The target was a hemerythrin-like domain-containing protein from Alphaproteobacteria. Its site was a largely helical surface, flanked by loops, where acidic and basic side chains lay among aromatic and aliphatic ones.

Target sequence: MMAISIQSKGFDMSNLTVSDVGVERFNKDHQRLLFYIEEFTRLSARFRLRTPFPDEWDQMDGIFVRLEKYTRVHFKEEEQAMAKRGYPTLPDHHAQHQQLINVLADLRLKVKRREFQAIGAVKSFLQEWITNHINHTDTQYGPYFKTETSRLSPQGRSESLSRFNRI

The starting binder was a nanobody: QVQLAETGGGLVQPGGARTLSCAASESVLPKYNVGWYRQAPGKPRELVAEISKRGFLYYGDSLKGRFTISRDNAANTVNLQMNNLAPEDTALYYCNALLIGLDDPREYWGQGTQVTVSS

Co-folded model of the target and the binder:
């Protein structure tokens, strides 16, 4: 089962971008999500050449654990902020968030089971769905946050990062 | 910044043996997956062998069991023992070190060492 062809769908991190959604704290969260996607992509790129070592399967699962926890906190905070501002289609936005979380959980389970063919599906899903959600759905909420552009937070920035570490 | 140095290349007769060694400028190789690659003129680079930080091994199918990769953590080196060398093994051999960390992935390449098997 060795020289299996790793289906290396070219996940080109040089082309991966996300739109400014009009809320700086959420822009920063989105950059962190992209960082986890990049980490998975760099680890999995070697699997065009060989199947994963057992500890690399564990490393992929670790990336998923961090990505899933970060995503849940981020989505919860987005939805709370959108609700506070009366965002009219919040239920539709929430449904997209739930779909993303459900797919992430399913893909993580495939990685924990060491299903080799899932690696390509993971790479495709992470790029297409998360970036498209940000670029096409999250950008719609920006106008509802305009009245907060004067809110500057020069200190306490590390608090956002710590909340992701404590889920 | 980690720098990798390959040694042990040179001219060898068919059927001969060579050991290549990859050393790092810092004592960090035990934390890395370390691989040997080779590239012959006009051919794509290929993965020859790799050893994970935990000792898992990979060998390219074309080697037919002639090569052995091993890690010496005390010396901070990773070695490639090559036996029964043939002209098709003539190539520039590179060391690669890959660290996949939680937030800080790093990859380094050496400059390469030439192995030439006379025909």
């Amino acid at each position: 089962m060795m020289a299996i062809s790793i289906q290396s769908k070219g996940f080109d991190m040089s082309n991966l971008t996300v739109s400014d959604v009009g809320v700086e704290r959420f822009n920063k969260d989105h950059q962190r999500l992209l960082f986890y996607i990049e980490e998975f992509t760099r680890l999995s790129a070697r699997f065009r050449l060989r199947t994963p070592f057992p500890d690399e399967w564990d490393q992929m699962d670790g990336i998923f654990v961090r990505l899933e926890k970060y995503t849940r906190v981020h989505f919860k905070e987005e939805e709370q902020a959108m609700a506070k501002r009366g965002y009219p289609t919040l239920p539709d936005h929430h449904a997209q968030h739930q779909q993303l979380i459900n797919v992430l959980a399913d893909l993580r389970l495939k990685v924990k089971r060491r299903e080799f063919q899932a690696i390509g599906a993971v790479k495709s899903f992470l790029q297409e769905w998360i970036t498209n959600h940000i670029n096409h759905t999250d950008t719609q909420y920006g106008p509802y946050f305009k009245t907060e552009t004067s809110r500057l937070s020069p200190q306490g920035r590390s608090e956002s990062l710590s909340r992701f570490n404590r889920i | 910044q980690v720098q990798l140095a390959e040694t042990g290349g040179g001219l060898v007769q068919p059927g001969g043996a060579r050991t290549l060694s990859c050393a790092a400028s810092e004592s960090v190789l035990p934390k890395y997956n370390v691989g040997w690659y080779r590239q012959a003129p006009g051919k794509p680079r290929e993965l020859v062998a790799e050893i994970s930080k935990r000792g898992f091994l990979y060998y390219g199918d074309s080697l037919k069991g002639r090569f052995t990769i091993s890690r010496d953590n005390a010396a901070n080196t990773v070695n490639l023992q090559m036996n029964n060398l043939a002209p098709e093994d003539t190539a520039l051999y590179y060391c690669n070190a890959l660290l996949i960390g939680l937030d800080d992935p790093r990859e380094y390449w050496g400059q390469g060492t030439q192995v030439t098997v006379s025909s």

Numbering ran sequentially along each chain, without an antibody scheme. All structures and binding effects were a prediction model's presumably reasonable guesses, and none was measured. Each trial mutated the incumbent, the best design up to that point.

The first trial was D103N, in CDR3, where the aspartate only grazed target R32 and F35. The variant's affinity probably stayed level with the incumbent's. The pose shifted and the asparagine brushed target F35 and E39, suggesting that the charge contributed little at this stage.

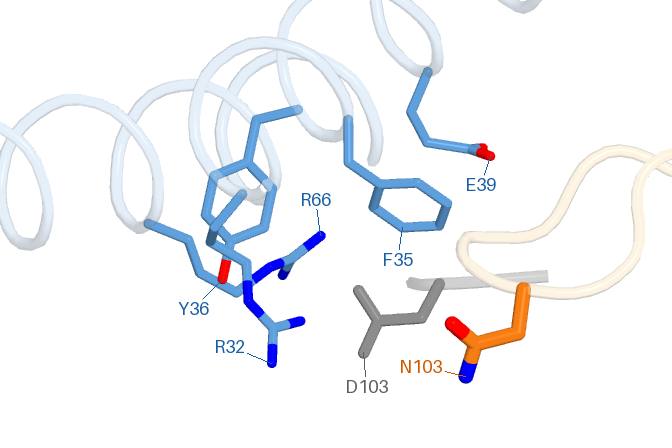
D103N with target R32, F35, E39 and R66, showing the old side chain in gray, the new one in orange and target residues in blue. The close-ups each come from a single predicted structure, whose polar contacts are dashed; a bond that most other predictions lack is treated as absent in the text.

K53S shortened a CDR2 lysine that made glancing contact with target D55 and Q59. It would seem that this left predicted affinity where it was. The serine just reached D55, and the lysine had probably been too loosely engaged to be missed.

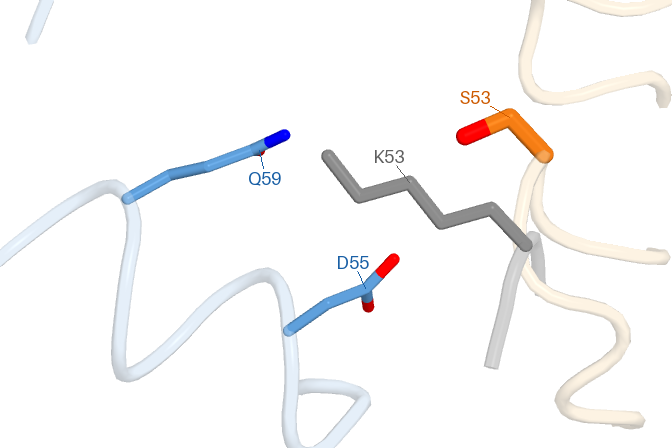
K53S with target D55 and Q59.

Y58F/I100L changed two loops. In CDR2, Y58 had lain against target R50 and F53 and hydrogen-bonded to the backbone of L49, while I100 in CDR3 had touched target L43 and Q59. The pair yielded a binder predicted to grip about as firmly as the incumbent. In a shifted pose, F58 kept the ring contacts without the hydrogen bond, and L100 met target D55, E56 and Q59. Gains and losses may have cancelled.

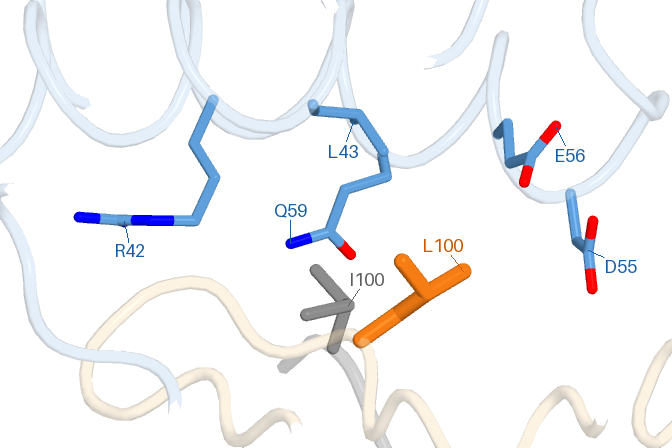
I100L with target L43, D55, E56 and Q59.

R54Y replaced a CDR2 arginine that rested against target D55. Basically, it pushed predicted binding downward. No reliable pose emerged, so the cause was uncertain, though a rigid ring may have suited this acidic edge poorly.

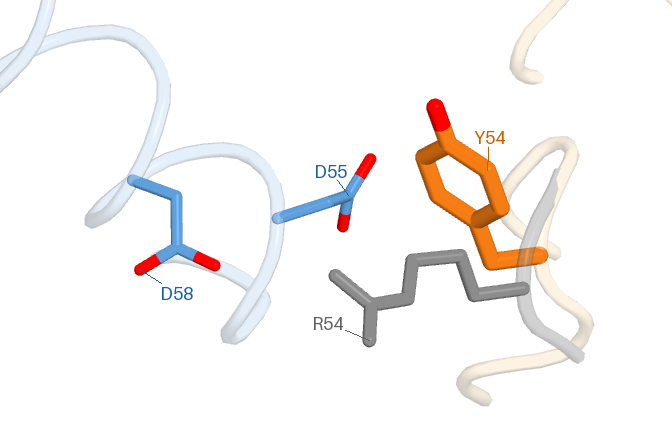
R54Y with target D55 and D58.

Next came R54S, at the same arginine beside target D55. It tended to leave modelled binding alone. The serine hydrogen-bonded to D55, which suggested that a small polar group could stand in for the positive charge where tyrosine could not.

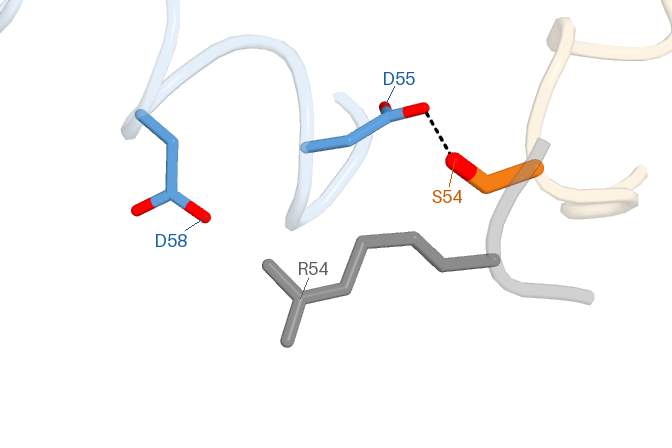
R54S with target D55 and D58.

F56G removed a CDR2 ring that lay across target F53, P54 and D55. The variant's affinity probably sank below the incumbent's, and the model could not place it with confidence. Glycine offers no side chain and loosens the backbone, and either could have hurt.

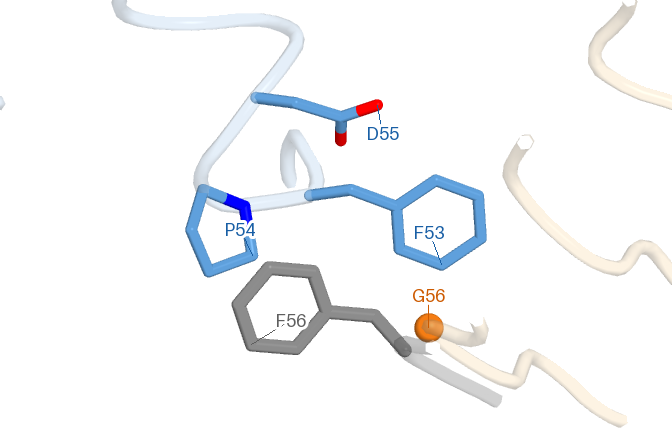
F56G with target F53, P54 and D55.

P105V/E107Y altered CDR3, where the proline had touched target R42 and the glutamate had formed a salt bridge with target R46. The pair appeared to leave predicted affinity far higher, and this design became the incumbent. The pose shifted, and V105 nestled among target E39, R42, L43 and Q59, hydrogen-bonding through its backbone to E39 and R42. Y107 lay against target F11 and R42, while the backbones of binder G101 and D104 bonded to target Q59 and E39, respectively. Replacing proline frees a backbone NH, and tyrosine supplies a broad ring. Both plausibly helped, but neither mutation was tested alone.

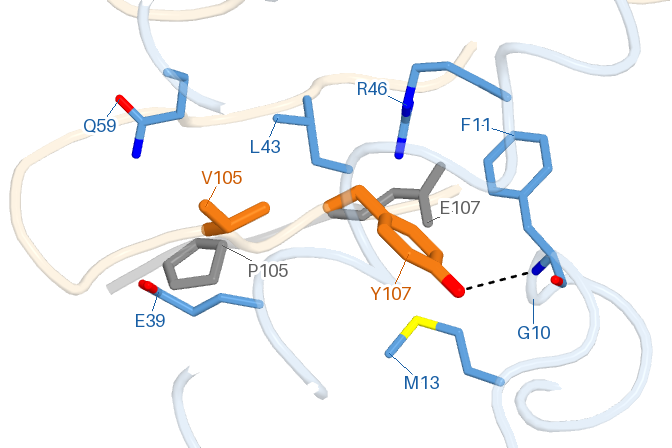
P105V/E107Y with target F11, E39, L43, R46 and Q59, the old binder laid onto the new pose.

L98K/G101W changed a CDR3 leucine that leaned on target R46 and the glycine whose backbone bonded to target Q59. The resulting binder was predicted to grip far less firmly, and it had no dependable pose. Lysine may have been repelled by R46, or tryptophan may have distorted the loop; the trial could not separate the two.

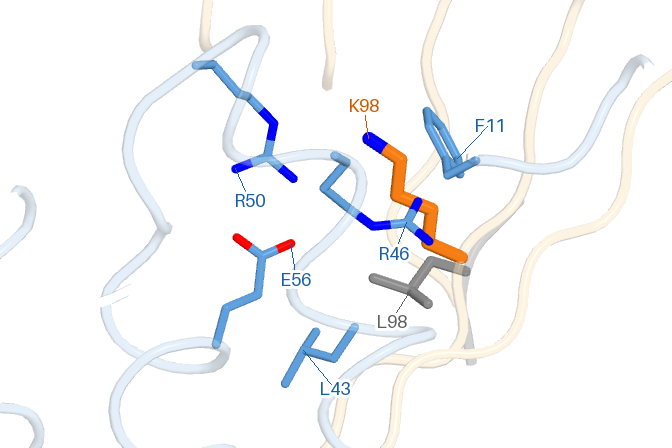
L98K with target L43, R46, R50 and E56, the variant laid onto the earlier design's pose.

D103R reversed the charge of an aspartate that now formed salt bridges with target R32 and R66, touched F35 and sat near E39. It drove predicted binding sharply downward. No trustworthy pose was found, but an arginine between two target arginines would be expected to meet repulsion.

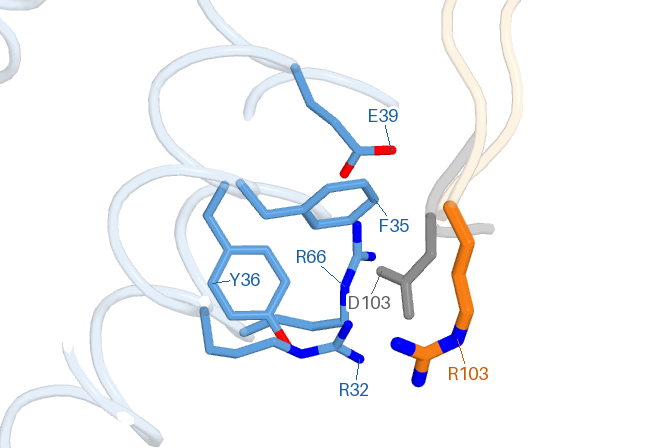
D103R with target R32, F35, E39 and R66.

I100L was then tried alone, with the isoleucine now lying against target D55, E56 and Q59. It tended to improve modelled binding and was carried forward. Leucine touched the same residues, so the contacts did not explain the gain. Moving the branch away from the backbone may have eased the fit.

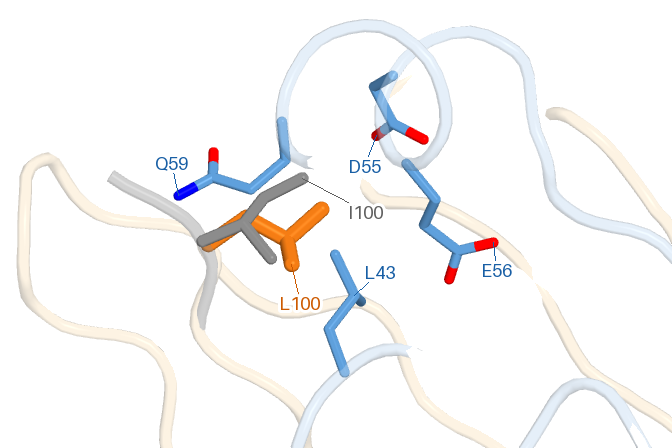
I100L with target L43, D55, E56 and Q59.

V105Y/Y107E revisited the valine seated against target E39, L43 and Q59, and the tyrosine that touched target F11 and R42 and hydrogen-bonded to the F11 backbone. The variant's affinity probably fell far below the incumbent's. In a shifted pose, Y105 touched only target R42 and lacked the valine's backbone bonds, while E107 met target I6 and regained the salt bridge with R46. That bridge apparently could not make up for the lost fit, though the blame could not be divided between the mutations.

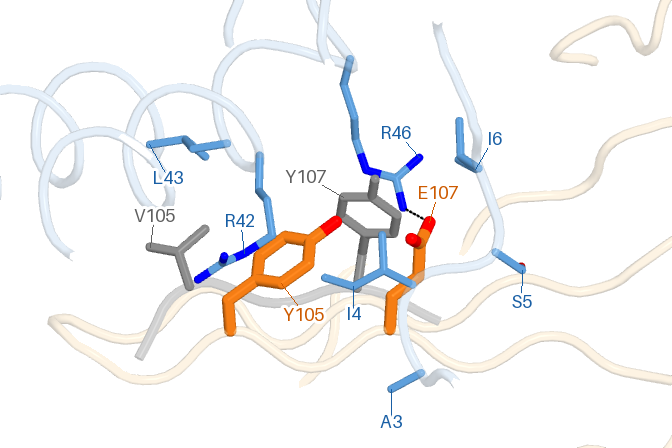
V105Y/Y107E with target I6, R42, L43 and R46.

D103R was repeated on the incumbent carrying L100, where the aspartate still paired with target R32 and R66 and touched F35. It seemed to leave predicted affinity lower. The arginine only skimmed target F35, E39 and R66, both salt bridges vanished, and binder D104 and V105 lost their backbone bonds to target E39. The acid thus probably helped hold the neighbouring stretch of loop in place.

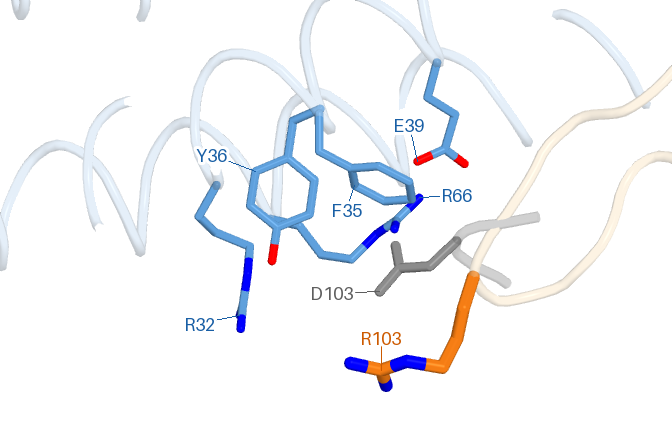
D103R with target R32, F35, E39 and R66.

F56A trimmed the CDR2 ring, which by now touched target F53 and P54. It yielded a binder expected to grip more firmly, and this became the incumbent. Alanine kept the contact with F53, and binder L100 additionally reached target L43. A methyl group may have let the binder settle while keeping the packing and backbone restraint that glycine lacked, although glycine had been tested in an earlier pose.

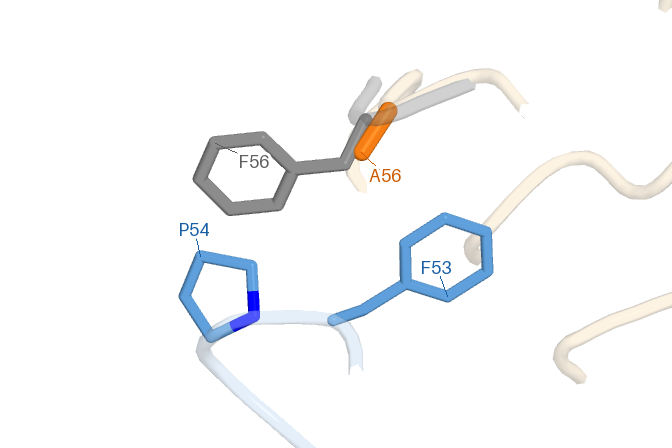
F56A with target F53 and P54.

Y107F removed the hydroxyl from a ring that lay against target S8, F11 and R42. Basically, it pushed predicted binding steeply downward. Phenylalanine retained only R42, although binder E50 gained a salt bridge with target R46. The hydroxyl probably held the ring against the target's N-terminal loop, though its earlier hydrogen bond to F11 was not evident in this incumbent.

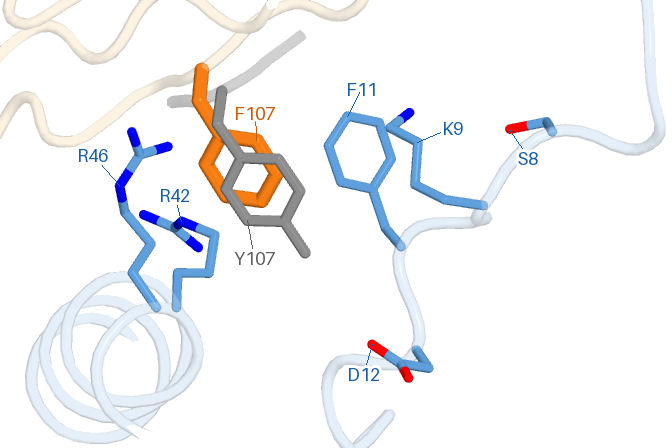
Y107F with target S8, F11, R42 and R46.

N33H/Y107W changed a CDR1 asparagine that hydrogen-bonded to target D55 and E56, along with the tyrosine beside target S8, F11 and R42. The pair tended to worsen modelled binding greatly. H33 kept the bond to D55 but merely rested against target E56 and F53. W107 bonded to S8 and touched R42 but lost F11, as phenylalanine and glutamate had. That shared loss implicated the F11 contact, though the histidine may also have contributed.

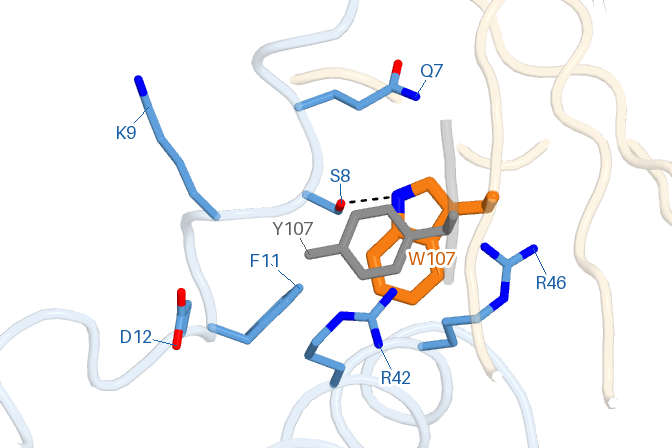
Y107W with target S8, F11, R42 and R46.

The best design overall was the incumbent established by F56A. It carried F56A/I100L/P105V/E107Y, had a confidently modelled interface, and was predicted to bind far better than the start.

Final sequence: QVQLAETGGGLVQPGGARTLSCAASESVLPKYNVGWYRQAPGKPRELVAEISKRGALYYGDSLKGRFTISRDNAANTVNLQMNNLAPEDTALYYCNALLLGLDDVRYYWGQGTQVTVSS

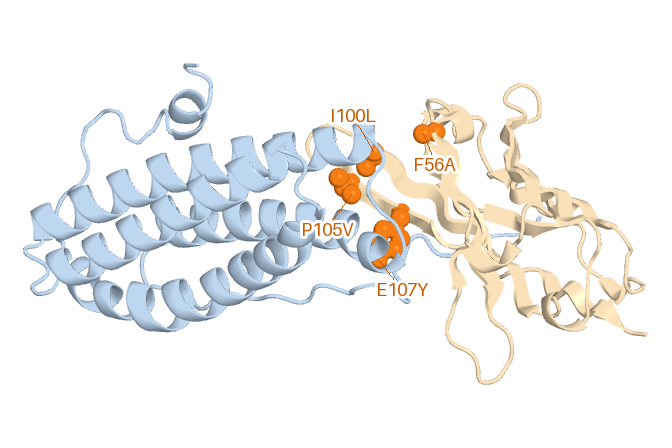
The final complex, with the target in pale blue, the binder in pale orange and the side chains that differ from the start as orange spheres.

Against this target, the predictions favored an interface carried largely by CDR3. They preferred tyrosine at binder position 107, spanning target S8, F11 and R42, and valine at 105, with its backbone bonded to target E39 and R42. They also favored aspartate at 103, between target R32 and R66, and leucine at 100, against target L43, D55, E56 and Q59. In CDR2, alanine at 56 sufficed beside target F53, while binder E50 and Y58 flanked target R50 and F53 without being tested singly. Binder N33, L98 and G101 looked worth keeping, though each was changed only in a pair.

The predictions disfavored arginine at binder position 103, tyrosine at 54, glycine at 56 and every replacement tried for Y107. They also argued against giving up the contact with target F11 for a salt bridge to R46, an exchange that appeared in three variants with much weaker predicted binding.